# Nanobody variants against a HEAT repeat domain-containing protein

The target is a HEAT repeat domain-containing protein from Enterobacterales.

Target sequence: MVNENKLHLEKLLDSGESRKVTDTLLYIAYNVSDIEWAEEQLMRMANDSDDDISGLALTCLGHLARVNGKIDKNIVIPFLKDKMSSSNEMVSSRAKDALDDINMFT

Starting nanobody, numbered sequentially like the target: QVQLVESGGGMVQPGGSLRLSCAASGFTFDDYSMSWVRRAPGKGPEWVSYIRDRGRFIIYADSVKGRFTISRDNAKNTLYLQMNSLKPEDTALYYCARADRNDLDEPDYWGQGTQVTVSS

All structures and binding effects described here are predicted by computation rather than measured in a laboratory.

## Round 1: Y50P

The binder's Tyr50, in CDR2, hydrogen-bonds to target Asp72 and rests against target Ile75. If Y50P were made, would binding suffer?

Yes, predicted binding suffers greatly, and no reliable bound arrangement emerges. Proline lacks tyrosine's aromatic ring and hydroxyl, and may also distort the backbone. The starting sequence remains the working design.

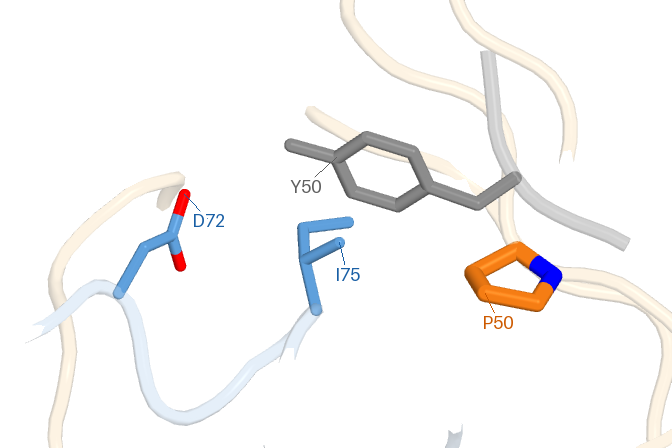
Y50P beside target Asp72 and Ile75, with the old side chain gray, the new one orange and target residues blue. Throughout, dashed lines are the polar contacts of just the one model drawn; some don't hold up in repeat predictions, and the text doesn't count them.

## Round 2: R52K

The binder's Arg52, in CDR2, forms salt bridges with target Glu36, Glu39, Glu40 and Asp72. It also lies against Glu36 and hydrogen-bonds to its backbone. Suppose R52K were present. Would the nanobody become a poorer binder?

Yes, a far poorer one is predicted, with no dependable placement. Lysine keeps the positive charge, so this acidic cluster probably also needs arginine's reach and broad, hydrogen-bonding guanidinium group.

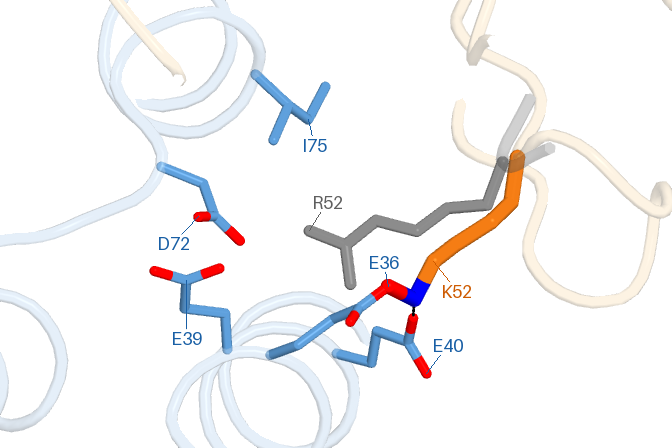
R52K with target Glu36, Glu39, Glu40 and Asp72.

## Round 3: F57W

The binder's Phe57, in CDR2, lies against target Glu40 and Met43. Would the F57W variant be preferred over the working design?

No, the working design is predicted to bind far better, and the variant's position is uncertain. Tryptophan is still aromatic, but its larger ring system may not fit here.

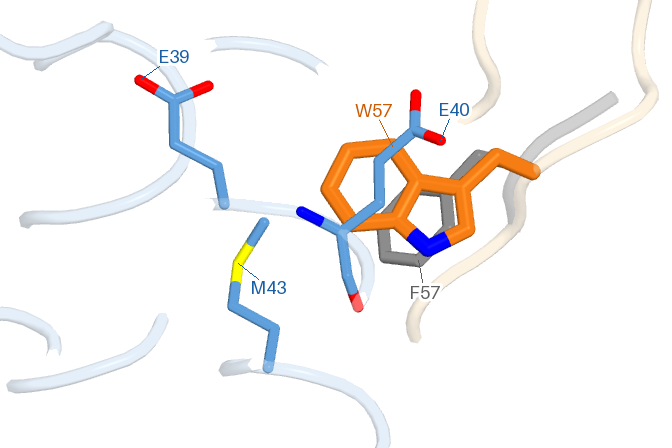
F57W overlaid on the earlier pose, with target Glu39, Glu40 and Met43.

## Round 4: F57L

If F57L replaced that same binder ring, next to target Glu40 and Met43, would binding suffer?

Yes, modelled binding falls sharply, leaving no trustworthy complex. Leucine is hydrophobic but branched, which suggests that a flat shape matters too.

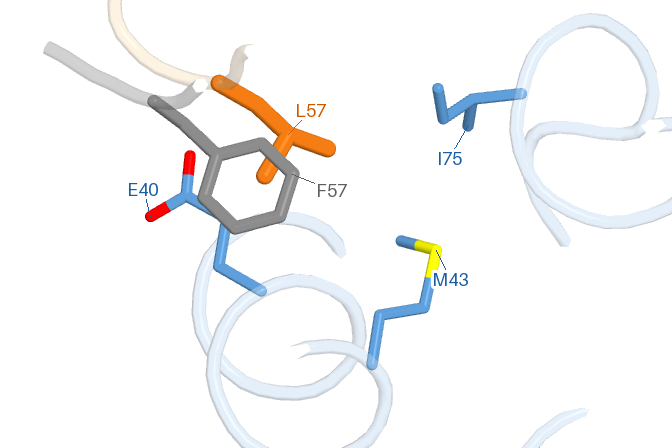
F57L with target Glu40, Met43 and Ile75.

## Round 5: F57H

Suppose F57H put histidine where the binder's Phe57 meets target Glu40 and Met43. Would this make a poorer binder?

Yes, a much poorer one in the prediction, with no clear binding position. Histidine is flat, but probably too small and polar to stand in for a phenyl ring.

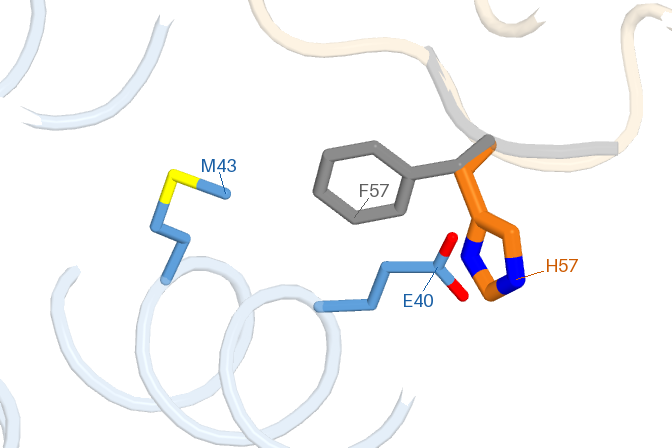
F57H overlaid on the earlier pose, with target Glu40 and Met43.

## Round 6: D105Y

The binder's Asp105, in CDR3, only grazes target Asn74 and Ile77. Would the D105Y variant be preferred for engaging the target?

No, the working design is expected to bind far better. The variant cannot be placed reliably. Such light contacts do not explain the loss, though a bulky ring might crowd the loop.

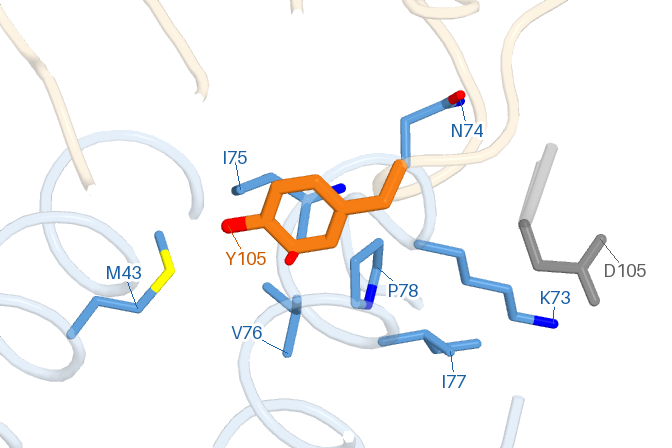
D105Y overlaid on the earlier pose, with target residues including Asn74 and Ile77.

## Round 7: E106H

The binder's Glu106, in CDR3, makes only faint contact with target Asn74. If E106H were made, would binding suffer?

Yes, computed binding suffers badly, and the complex becomes uncertain. Losing the negative charge may matter, but the original contact offers little explanation.

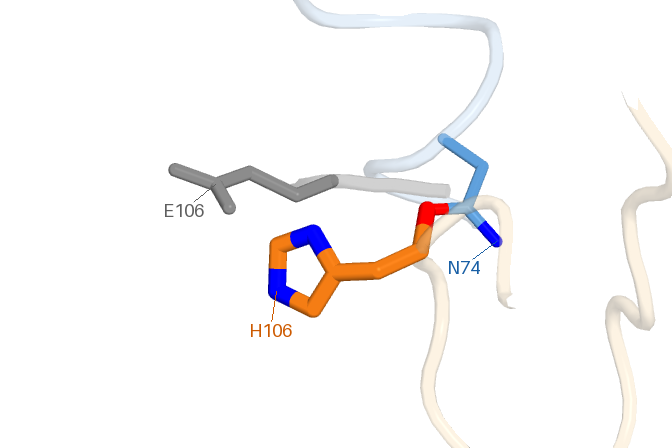
E106H with target Asn74.

## Round 8: F57D

Suppose F57D replaced the binder's Phe57 against target Glu40 and Met43. Would the nanobody become a poorer binder?

Yes, a far poorer one is expected, without a convincing bound structure. Aspartate gives up the nonpolar surface and probably repels target Glu40.

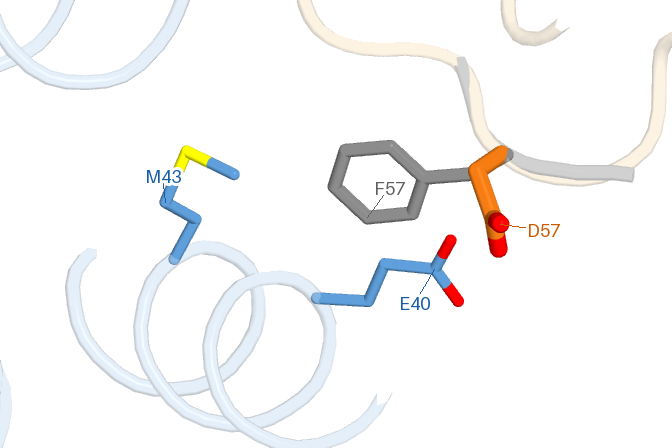
F57D overlaid on the earlier pose, with target Glu40 and Met43.

## Round 9: E106D

E106D shortens the binder's Glu106, which brushes target Asn74, by one carbon. Would this variant be preferred over the working design?

No, the prediction strongly favors the working design and leaves the variant's placement unresolved. Since both histidine and aspartate fare badly, glutamate's reach may matter, and charge alone seems insufficient.

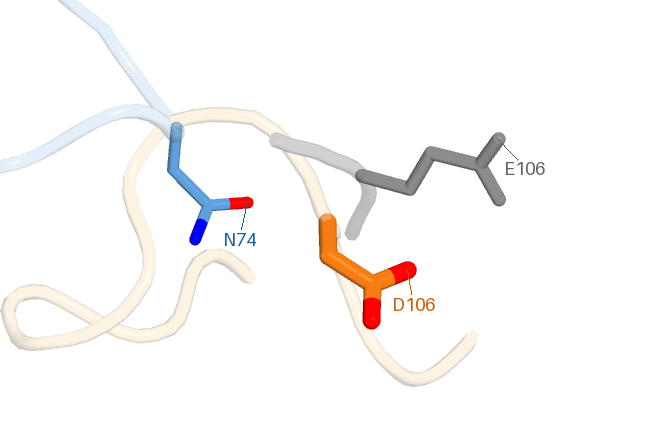
E106D overlaid on the earlier pose, with target Asn74.

## Round 10: R52H

The binder's Arg52 pairs with target Glu36, Glu39, Glu40 and Asp72. If R52H were made, would binding suffer?

Yes, predicted binding drops steeply, and no new contacts can be trusted. Histidine is shorter and mostly uncharged at neutral pH, so it probably cannot sustain those salt bridges.

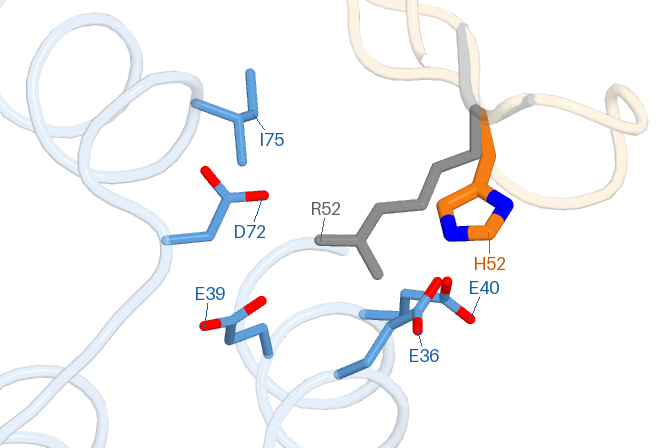
R52H overlaid on the earlier pose, with target Glu36, Glu39, Glu40 and Asp72.

## Round 11: R52N

Suppose R52N placed an amide where the binder's Arg52 meets that same acidic cluster. Would this make a poorer binder?

Yes, a much poorer one as modelled, with no settled position. Asparagine can donate hydrogen bonds, but likely lacks the necessary length and charge.

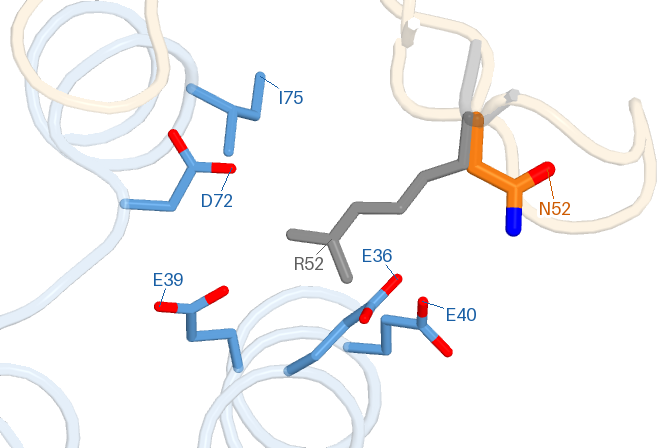
R52N overlaid on the earlier pose, with target Glu36, Glu39, Glu40 and Asp72.

## Round 12: I59E

The binder's Ile59, in CDR2, nestles against target Met43, Ile75 and Phe79. Would the I59E variant be preferred?

No, the working design has far better predicted binding, and the variant yields no credible complex. Burying a charge in this hydrophobic patch is probably costly, because glutamate must shed its surrounding water.

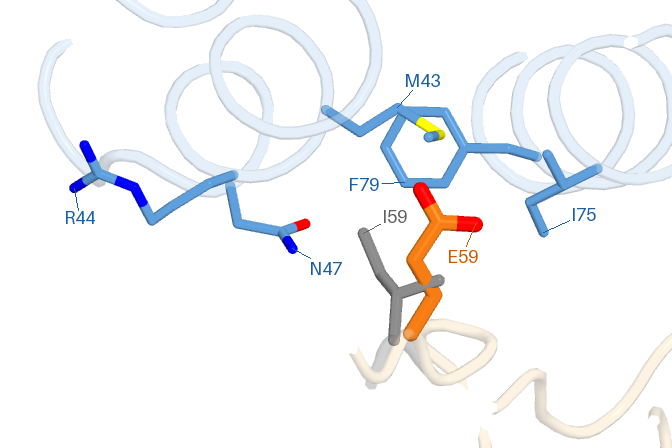
I59E overlaid on the earlier pose, with target residues including Met43, Ile75 and Phe79.

## Round 13: D103G

The binder's Asp103, in CDR3, lightly touches target Lys73 and Asn74. If D103G were made, would binding suffer?

No, predicted binding actually improves, and D103G joins the working design. Gly103 keeps the same light contacts, so they do not explain the gain. Glycine may let the loop adopt a more comfortable shape.

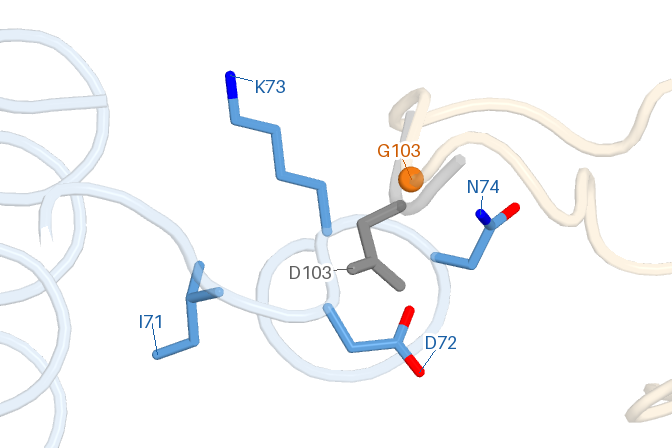
D103G with target Ile71, Asp72, Lys73 and Asn74.

## Round 14: F57M

Suppose F57M were added to the updated working design, whose Phe57 still lies against target Glu40 and Met43. Would it become a poorer binder?

Yes, a far poorer one is predicted, with its placement in doubt. Methionine is nonpolar, but its flexible chain probably cannot reproduce a rigid ring's fit.

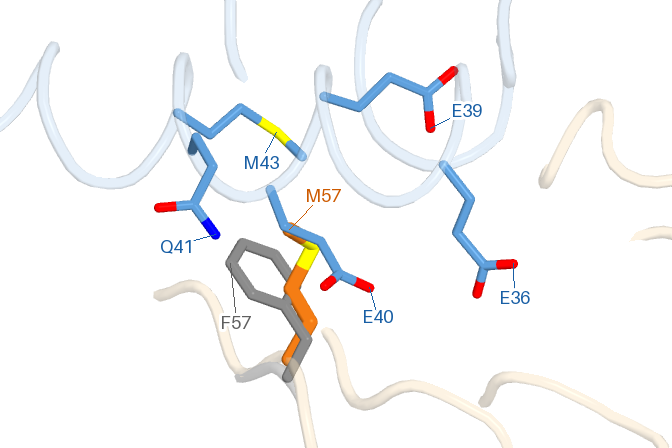
F57M overlaid on the earlier pose, with target residues including Glu40 and Met43.

## Round 15: F57H

F57H again replaces the binder's ring beside target Glu40 and Met43, now with D103G present. Would this variant be preferred over the working design?

No, the working design is computed to bind much better. The variant again lacks a reliable position, suggesting that D103G does not relax the need for phenylalanine.

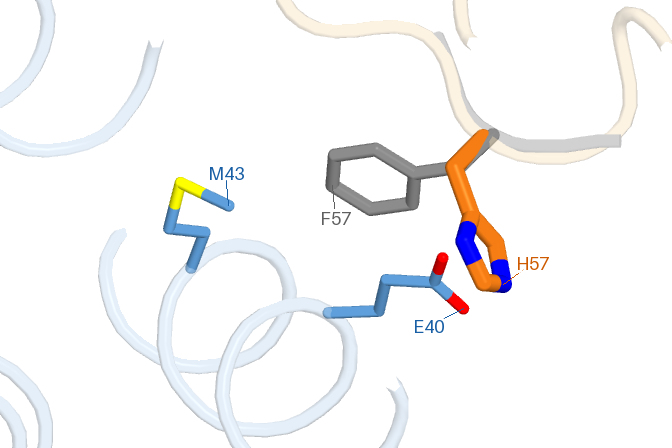
F57H overlaid on the earlier pose, with target Glu40 and Met43.

## Round 16: R54K

The binder's Arg54, in CDR2, has no consistent contact with the target. If R54K were made, would binding suffer?

No, modelled binding improves, and R54K is carried forward. Lys54 has no consistent contact either. The binder's Arg52 loses its hydrogen bond to the target's Glu36 backbone and its packing against target Glu40, while binder Asp53 no longer sits near Glu36. Relief of that like-charge pairing may contribute to the gain.

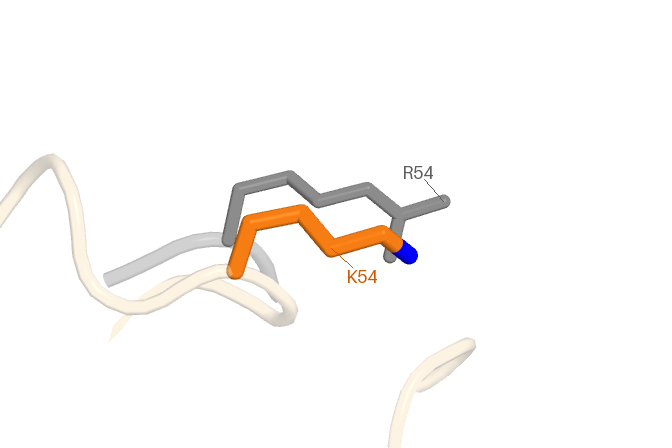
R54K, with no target residue close enough to draw.

## Round 17: P107Y

The binder's Pro107, in CDR3, makes no lasting contact with the target. Suppose P107Y were present. Would the nanobody become a poorer binder?

No, a better one is predicted, and P107Y enters the working design. Tyr107 only skims target Asn74 and Pro78, but binder Glu106 now rests against target Ile77 and Pro78 and forms a salt bridge with target Lys81. Meanwhile, binder Arg52 loses its salt bridge to target Asp72, and binder Leu104 its backbone hydrogen bonds to target Asn74. The benefit may be indirect, with proline's removal letting the loop reposition Glu106.

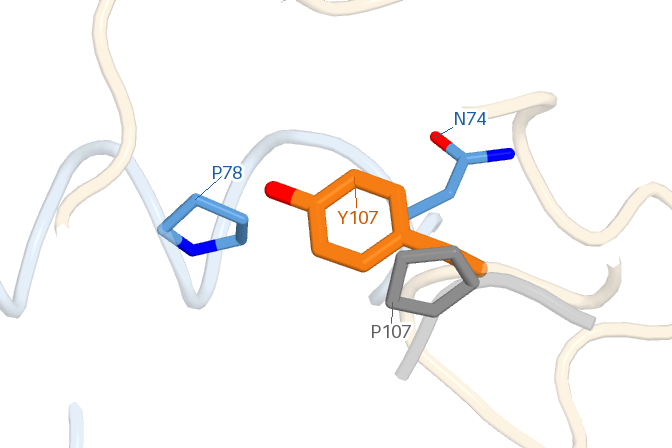
P107Y with target Asn74 and Pro78.

## Round 18: D105V

The binder's Asp105 now just brushes target Asn74. Would the D105V variant be preferred over the working design?

No, the two are predicted to bind about equally, so Asp105 stays. Val105 grazes target Lys73 and Asn74, and binder Glu46 is no longer near the like-charged target Asp82. Valine may be easier to accommodate than tyrosine, although the working design has also changed since round 6.

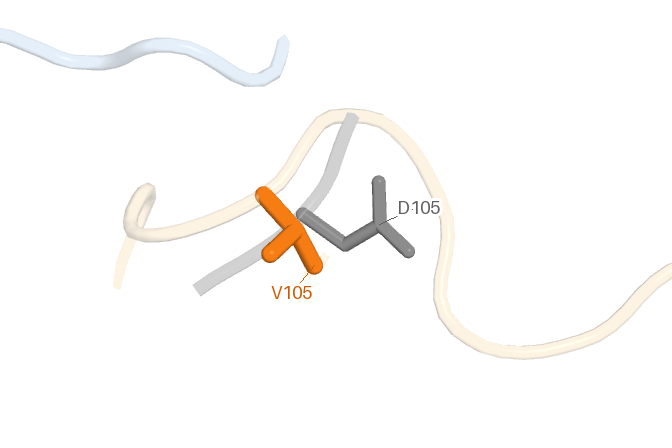
D105V, with no target residue close enough to draw.

## Round 19: D100Y

The binder's Asp100, in CDR3, hydrogen-bonds through its backbone to target Asn74. If D100Y were made, would binding suffer?

No, predicted binding holds about steady, and the change is not kept. Tyr100 retains the bond, probably because it does not depend on the side chain. New backbone hydrogen bonds join binder Gly103 to target Lys73 and binder Asp105 to target Asn74, without an evident benefit.

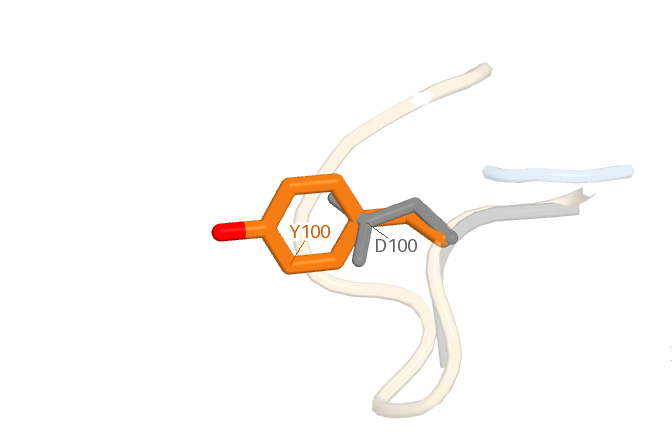
D100Y, with no target residue close enough to draw.

## D103G/R54K/P107Y and what the target wants

The best design overall carries D103G/R54K/P107Y and is predicted to bind far better than the start, with a confidently modelled interface.

Its sequence: QVQLVESGGGMVQPGGSLRLSCAASGFTFDDYSMSWVRRAPGKGPEWVSYIRDKGRFIIYADSVKGRFTISRDNAKNTLYLQMNSLKPEDTALYYCARADRNGLDEYDYWGQGTQVTVSS

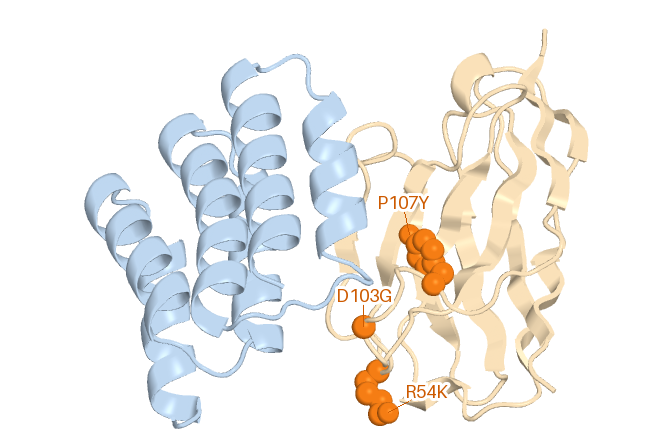
The final complex, with the target pale blue, the binder pale orange and side chains that differ from the start as orange spheres.

The predictions favor a binder with Arg52 facing target Glu36, Glu39 and Glu40, beside a closely fitted nonpolar surface. That surface sets binder Phe57 against target Glu40 and Met43, binder Tyr50 against target Ile75, and binder Ile59 against target Met43, Ile75 and Phe79. The binder's framework adds contacts that no round tests: Trp47 packs around target Pro78 and Phe79, Asp62 pairs with target Lys83, and Lys65 hydrogen-bonds to target Asn47.

In CDR3, the favored binder offers target Asn74 a backbone hydrogen bond from position 100 and reaches target Lys81 with Glu106. Its Gly103 and Tyr107, like Lys54 in CDR2, seem to help indirectly.

The predictions argue against replacing the binder's Arg52, Phe57 or Glu106, even with similar residues. They also disfavor proline at 50, an acid at 59 and, at least in the starting design, tyrosine at 105.